Changes to a minibinder against a clostridial UspA domain-containing protein

The target was a UspA domain-containing protein from Clostridia, or possibly one domain of it.

Target sequence: MSEILFNKALVPINASELSERVIIQTARCVRSGMVQEISLLCVWEADEVDYTKLHAAEKEEILKGQARKVLTQYRGQLKEQGIAAEIILDGGNPSDVILEQVKKENYDLIIMGSRKLNKLQKLIFGSVSDRVTRLSSVPVLIIK

Starting minibinder sequence: SDDAIDDFMLRLERHFASKGYKVKIEVKIVKFDDDDDDDDDDAVPVVRIVLTDPDGENEEMILLLNKKSIEFLKKKMKILEEEEES

In silico complex, binder last:
């Protein structure tokens, strides 16, 4: 009997406490055999850079560095638990980047956090998780 | 179809139970908080997964599906079923 339900999950994360919970639950999914491989994705937000201004390149490198640090920290935490993770750094609109990444590769699950998941009768999401769940071609596992 | 989602839920239960969790899985149909279109086709299946470890700590995960990801799951469950029969 196959124990693997999903071959590869995309896991968008940032520096928030919510992402710490996302990592904990992702590790449970891997250890249980639900998910075989994972990629951590951190999106530095290009919208915060005004490319018409003199310091745009410096601002961009700061945002990239912050995102890379988050990725390497969480990859290290997973490695301590015996779980290997690919890391992906990209810039742009988070929901666009997530949806494009799923199209590029053979992901069959997205694992992401959302603080605005209320009551079973009506779902209330942040704009990123709302757009991803509406448009994704694969199931989305929400951690709150 | 409901059969594919039911099969998926059973497999989820087995995966987590094999690691010592008590597992409760519920399926409910909900609407997104989107007031621009009052269309019943906006309702989606939500799979709520509550895991309880031996210390009584509860963890909640929510699996969300849409028309495309339901089709994806149906194909995936068919593949898994075929692998078990071979």
């Amino acid at each position: 009997m196959s124990e693997i339900l999903f071959n590869k999950a995309l896991v968008p994360i940032n520096a928030s406490e919510l992402s710490e919970r996302v990592i904990i639950q992702t590790a449970r999914c891997v250890r249980s055999g639900m998910v075989q491989e994972i990629s951590l994705l951190c999106v530095w937000e290009a919208d915060e850079v005004d490319y018409t201004k003199l310091h745009a390149a410096e601002k961009e490198e700061i945002l990239k560095g912050q995102a890379r640090k988050v990725l390497t920290q969480y990859r290290g935490q997973l490695k301590e638990q015996g779980i290997a993770a690919e890391i992906i750094l990209d810039g742009g609109n988070p929901s666009d980047v997530i949806l494009e990444q799923v199209k590029k590769e053979n992901y069959d699950l997205i694992i992401m956090g959302s603080r605005k998941l209320n009551k079973l009768q009506k779902l209330i999401f942040g704009s990123v998780s709302d757009r991803v769940t509406r448009l994704s071609s694969v199931p989305v596992l929400i951690i709150k | 179809s409901d059969d594919a989602i039911d099969d998926f839920m059973l497999r989820l239960e087995r995966h987590f139970a094999s690691k010592g969790y008590k597992v409760k899985i519920e399926v409910k149909i909900v609407k997104f908080d989107d007031d621009d279109d009052d269309d019943d086709d906006d309702a989606v299946p939500v799979v709520r997964i509550v895991l309880t470890d031996p210390d009584g700590e509860n963890e909640e995960m929510i699996l969300l599906l849409n028309k495309k990801s339901i089709e994806f799951l149906k194909k995936k469950m068919k593949i898994l079923e075929e692998e078990e029969e071979s």

Nothing was measured in a laboratory: the structures were predicted, and each effect was judged by computation from the predicted interface.

1. The first mutant combined R11L in the binder's first helix with L73A in its second, and computed binding went down. Leucine kept the contact that Arg11 had made with the target's Leu5, but alanine no longer reached the target's Pro139, against which Leu73 had rested. Binder Leu12 also lost the target's Met34. Reduced nonpolar packing was a plausible cause, although the two changes were not separated. The starting design remained the running best.

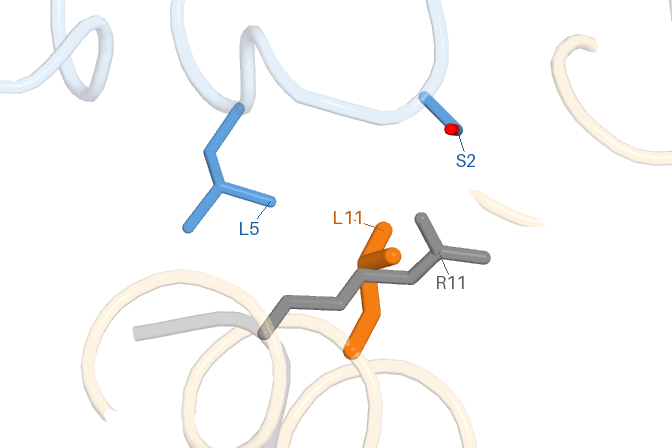
R11L beside the target's Ser2 and Leu5, with the old side chain in gray, the new one in orange and target residues in blue. In every panel, a dashed line is a polar contact in that particular model; the text goes by what most predictions agree on, which may be fewer bonds.

2. Y21F, in a binder loop, left predicted binding about the same. Tyr21 had only grazed the target's Arg28, and without the hydroxyl the ring made no steady contact. Binder His15 and Phe16 also stopped packing against the target's Glu3 and Ser32, respectively, at no evident cost. The change was not kept.

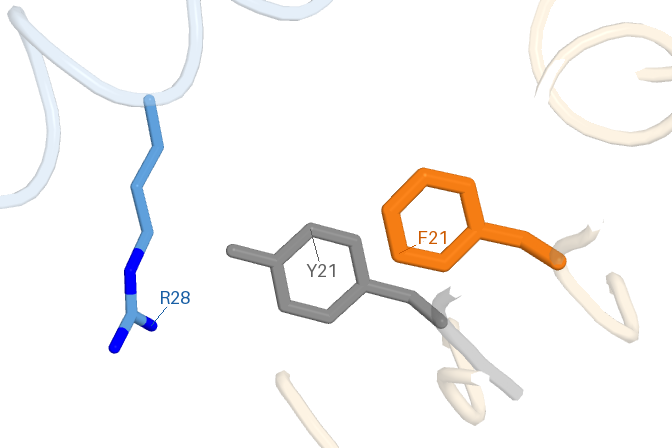
Y21F shown with the target's Arg28.

3. With K68Q, in the second helix, the mutant performed much like the running best in silico. Lys68 had lain against the target's Ser137, whereas glutamine only brushed the loop from Leu135 to Ser137. Neither that packing nor the positive charge seemed to matter much, and lysine was retained.

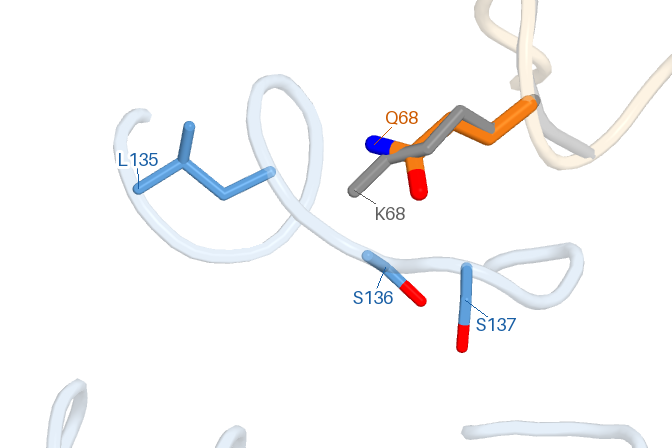
K68Q next to the target's Leu135, Ser136 and Ser137.

4. Pairing R14K in the first helix with I62N in the third strand made no clear difference to computed binding. Lys14 reached the target's Met1, where arginine had had no steady partner, while binder His15 lost the target's Leu5. Asn62 preserved both the packing on the target's Leu117 and the backbone hydrogen bond to its Ile142. A bond between backbones needs no particular side chain, which may explain why a polar residue was tolerated. Neither change was carried forward.

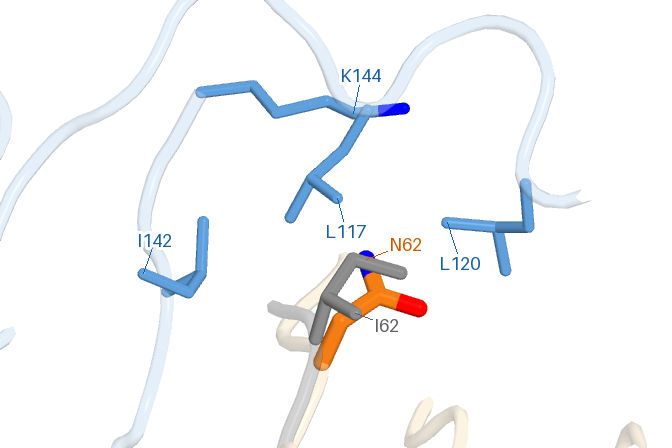
I62N among the target's Leu117, Leu120, Ile142 and Lys144.

5. The single change L73Y gave weaker predicted binding. Although larger than leucine, tyrosine lost the contact with the target's Pro139 and found no steady replacement. Binder Lys76 also came away from the target's Phe6, and binder His15 no longer packed on its Glu3. Since alanine had lost the same proline contact, the position appeared to suit a medium-sized aliphatic side chain. Leu73 stayed.

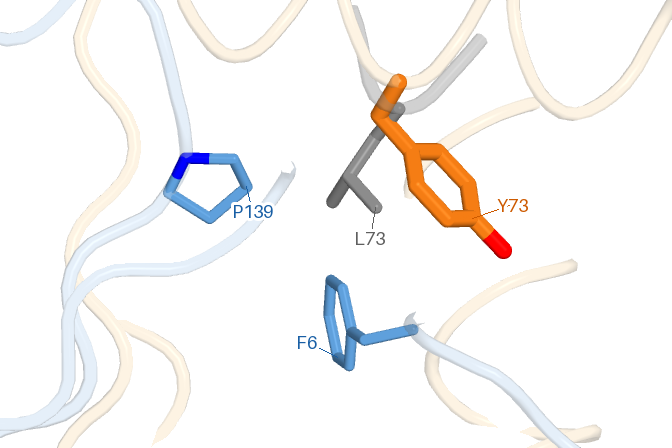
L73Y with the target's Phe6 and Pro139.

6. When M61I in the third strand was combined with S69F in the second helix, computed binding dropped sharply. Met61 had spanned the target's Leu141 and Ile143, but the shorter, branched isoleucine reached only Leu141. Ser69 had sat against the target's Val138 and Pro139, and phenylalanine kept only the proline. The binder's first helix also lost contacts with the target's Glu3, Leu5 and Phe6. New contacts elsewhere, including a salt bridge from binder Asp42 to the target's Arg134, did not compensate. A bulky ring in place of a small serine may have shifted the binder, but neither change could be blamed alone, and both were discarded.

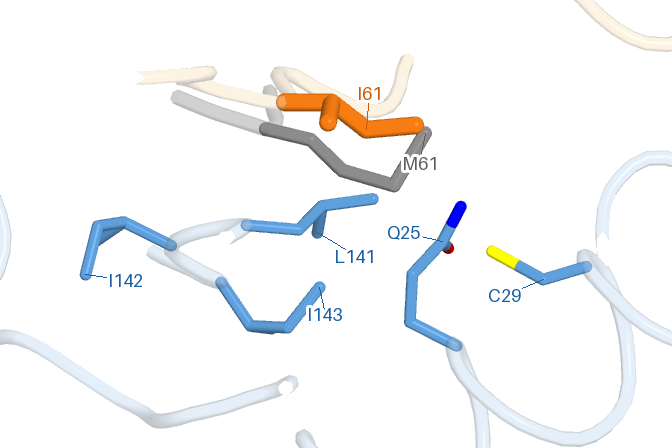
M61I facing the target's Gln25, Cys29, Leu141, Ile142 and Ile143.

7. A mutant carrying E57K and L63F, both in the third strand, outperformed the running best in silico. Position 57 made no steady target contact before or after. Leu63 had touched the target's Pro139 and Leu141, whereas phenylalanine reached Phe6, Met34, Leu109 and Leu141, apparently filling a hydrophobic patch more completely. Binder His15 gained a hydrogen bond to the target's Ser32, and binder Glu84 one to the backbone of its Ser2, while binder Leu12 and His15 lost the target's Met34 and Leu5, respectively. The contacts pointed toward Phe63, although a contribution from the charge reversal could not be excluded. Both changes entered the new running best.

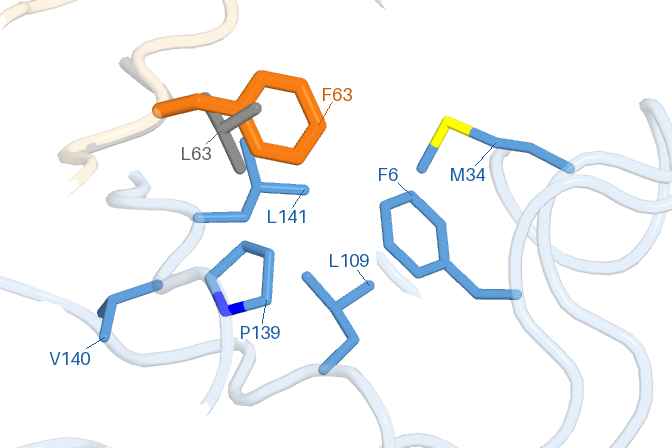
L63F surrounded by the target's Phe6, Met34, Leu109, Pro139, Val140 and Leu141.

8. Predicted binding was weaker after S69G and K76F were made together in the second helix. Glycine only skimmed the target's Val138 and Pro139, on which serine had packed, and may also have made the helix less stable. Lys76 had formed a salt bridge with the target's Asp108, a hydrogen bond to the backbone of Leu5 and a contact with Phe6. Phenylalanine exchanged all of these for packing on Leu5. Binder Lys19 also lost the target's Ser32. Either change could have been responsible, and the running best stood.

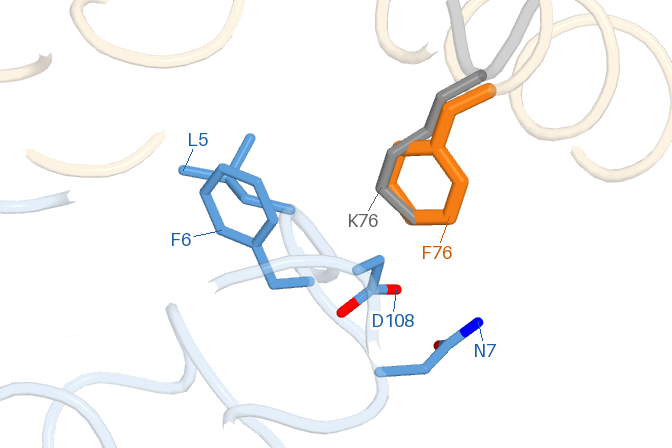
K76F near the target's Leu5, Phe6, Asn7 and Asp108.

9. R14A, in the first helix, had little effect on computed binding. In the running best, Arg14 leaned on the target's Met1, while alanine made only a glancing contact with its Glu3. Together with the earlier lysine variant, this suggested that position 14 contributed little. The change was not adopted.

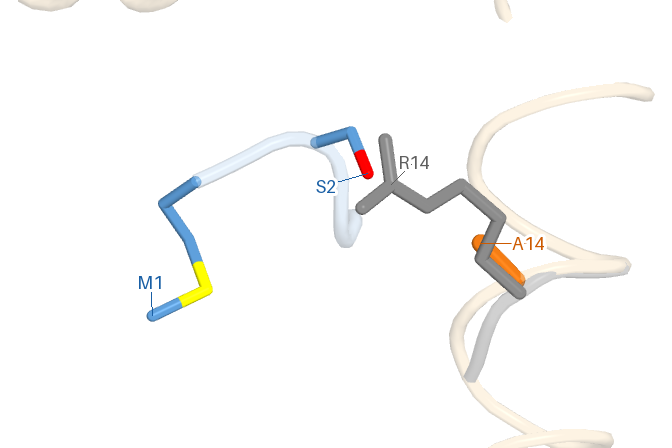
R14A alongside the target's Met1 and Ser2.

10. The mutant with F32L, in the loop after the first strand, was on a par with the running best in silico. Phe32 had packed against the target's Phe125, Thr133 and Arg134, and leucine kept all but Thr133. A smaller hydrophobic side chain therefore seemed sufficient here, but it offered no advantage and Phe32 remained.

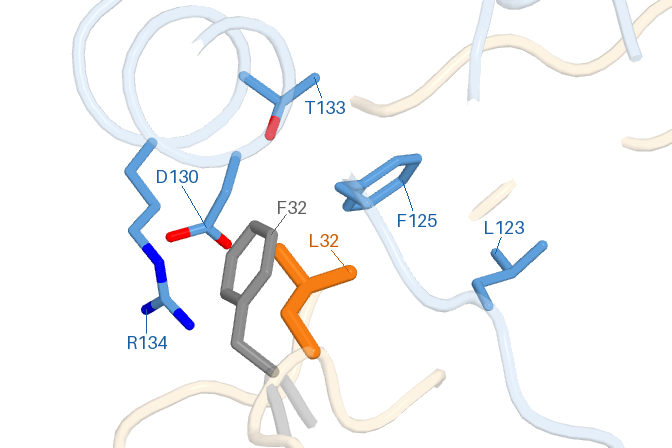
F32L with the target's Leu123, Phe125, Asp130, Thr133 and Arg134.

11. Combining I62T in the third strand with K76W in the second helix sent computed binding down. Thr62 held the backbone hydrogen bond to the target's Ile142 but lost the packing that isoleucine had made on its Lys144. Trp76 kept the hydrogen bond to the backbone of the target's Leu5, yet gave up Phe6 and the salt bridge with Asp108. Both aromatic replacements of Lys76 had now removed that charge pair in mutants that fared worse, which suggested that it mattered, though each came with a second change. The pair was rejected.

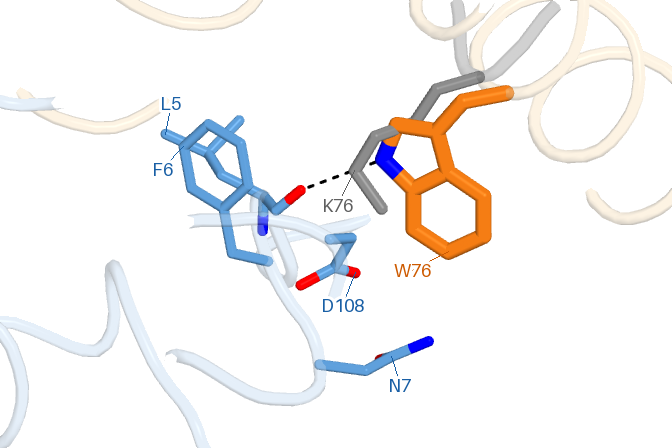
K76W beside the target's Leu5, Phe6, Asn7 and Asp108.

12. D39N in the acidic loop and E84D near the end of the second helix together left predicted binding essentially unchanged. Position 39 had no steady target partner in either form. The shorter Asp84 lost the target's Met1, kept the hydrogen bond to the backbone of Ser2 and added another to that serine. This exchange at the target's N-terminus appeared to count for little, and neither change was kept.

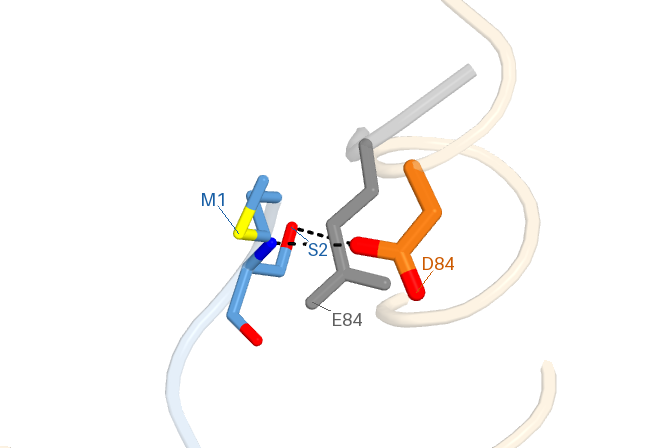
E84D by the target's Met1 and Ser2.

13. Computed binding held roughly level with E59D, in the third strand. Glu59 had packed on the target's Arg28, and aspartate added a salt bridge to it and a hydrogen bond to the target's Gln25. In the binder's first helix, His15 regained the target's Leu5 but lost its hydrogen bond to Ser32, while Arg14 and Lys19 lost their packing on the target's Met1 and Ser32, respectively. Gains and losses may have cancelled, and Glu59 stayed.

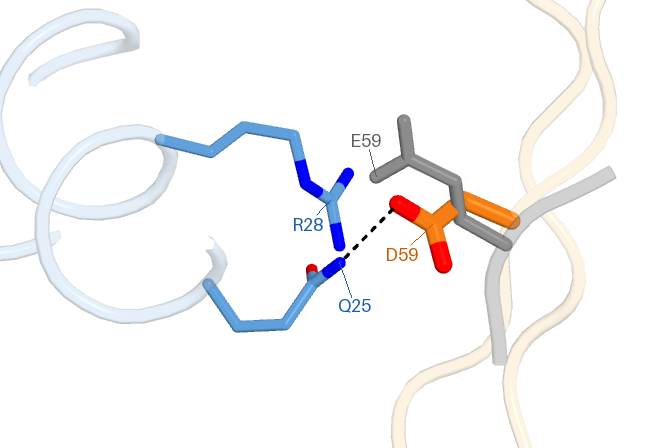
E59D opposite the target's Gln25 and Arg28.

14. K19I, in the first helix, produced stronger predicted binding. Lysine had packed only on the target's Ser32, whereas isoleucine lay against both Arg31 and Ser32. Binder Phe8, Leu12 and Phe16 also gained contacts with the target's Leu5, Met34 and Arg28, respectively. Binder His15 lost a hydrogen bond to the target's Ser32, and binder Glu59 and Ile62 lost their packing on its Arg28 and Lys144. Removing a positive charge near two target arginines, and offering a nonpolar surface instead, may have let the helix sit more closely. This mutant became the running best.

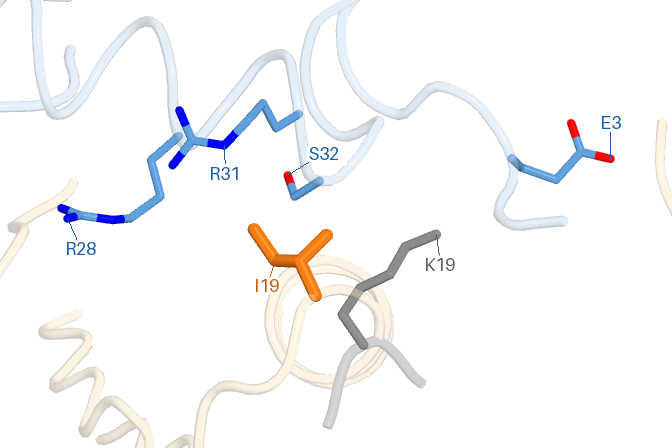
K19I with the target's Glu3, Arg28, Arg31 and Ser32.

15. Tried alone on the new running best, E84D neither raised nor lowered computed binding appreciably. Here Glu84 touched the target's Glu3, placing two negative charges close together. Aspartate lost the packing but remained near that like charge, so any repulsion probably persisted. The change was set aside.

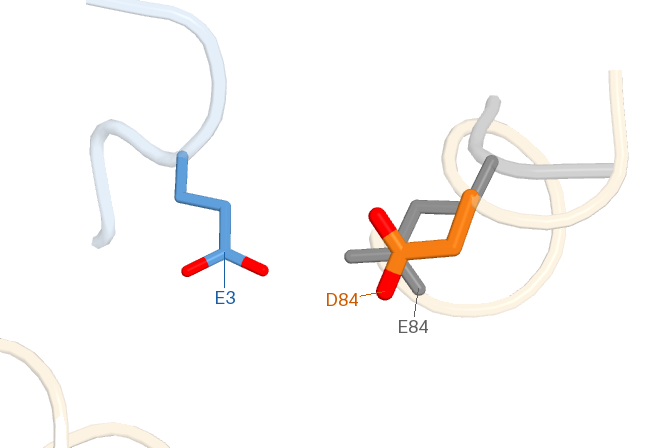
E84D shown with the target's Glu3.

16. H15N in the first helix, made together with I62T in the third strand, gave about the same predicted binding. His15 had packed on the target's Ser2, Leu5, Gly33 and Met34 and hydrogen-bonded to the backbones of Glu3, Ser32 and Met34. Asparagine kept only the Glu3 bond and a contact with Ser32, while Thr62 preserved the backbone bond to the target's Ile142. Elsewhere, salt bridges to the target's Arg134 and Lys144 were lost, and binder Phe63 gained the target's Met34. The contacts did not explain why so many losses cost so little. The tolerance of threonine did, however, point toward K76W as the likelier cause of the decline in mutant 11. Neither change was retained.

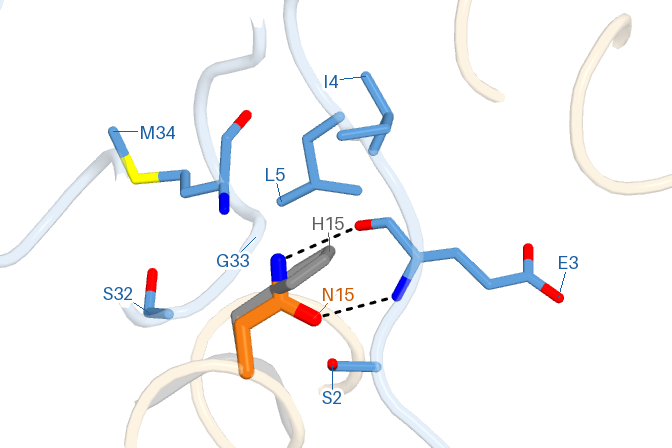
H15N among the target's Ser2, Glu3, Ile4, Leu5, Ser32, Gly33 and Met34.

The best design overall was mutant 14, which carried K19I, E57K and L63F. It outperformed the starting design in silico, and its interface was predicted with confidence.

Final minibinder sequence: SDDAIDDFMLRLERHFASIGYKVKIEVKIVKFDDDDDDDDDDAVPVVRIVLTDPDGKNEEMIFLLNKKSIEFLKKKMKILEEEEES

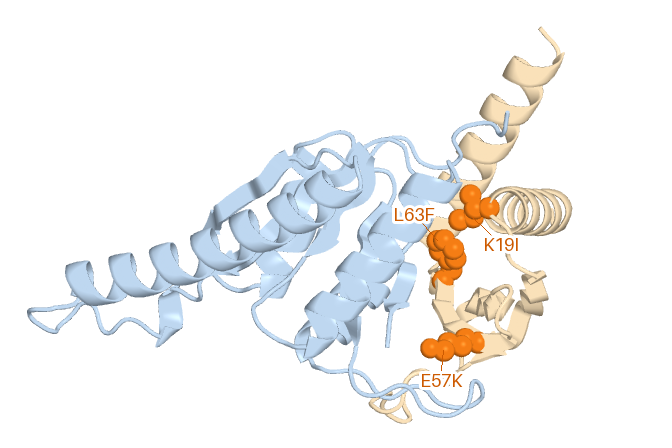
The whole final complex, with the target in pale blue, the binder in pale orange and the side chains that differ from the start as orange spheres.

The predictions favored a binder whose third strand paired, through the backbone at positions 62 and 64, with the target's Ile142 and Val140. Hydrophobic side chains accompanied that pairing: binder Met61 reached the target's Leu141 and Ile143, Phe63 covered its Phe6, Leu109, Pro139 and Leu141, and Leu64 met its Leu123, Phe125 and Ile142. Along the first helix, the favored design presented nonpolar Phe8, Leu12 and Phe16 toward the target's Leu5, Phe6 and Met34, with isoleucine rather than lysine at position 19 beside the target's Arg31 and Ser32. In the second helix, the predictions favored keeping a small serine at 69 against the target's Val138 and Pro139, leucine at 73, and lysine at 76 opposite its Asp108.

Binder positions 14, 15, 21, 32, 39, 59, 62, 68 and 84 accepted the replacements tried with little computed effect, and extra polar contacts there brought no clear gain. The predictions argued against tyrosine at 73 and, less directly because these came in pairs, against leucine at 11, alanine at 73, isoleucine at 61, glycine or phenylalanine at 69, and an aromatic ring in place of the charge at 76.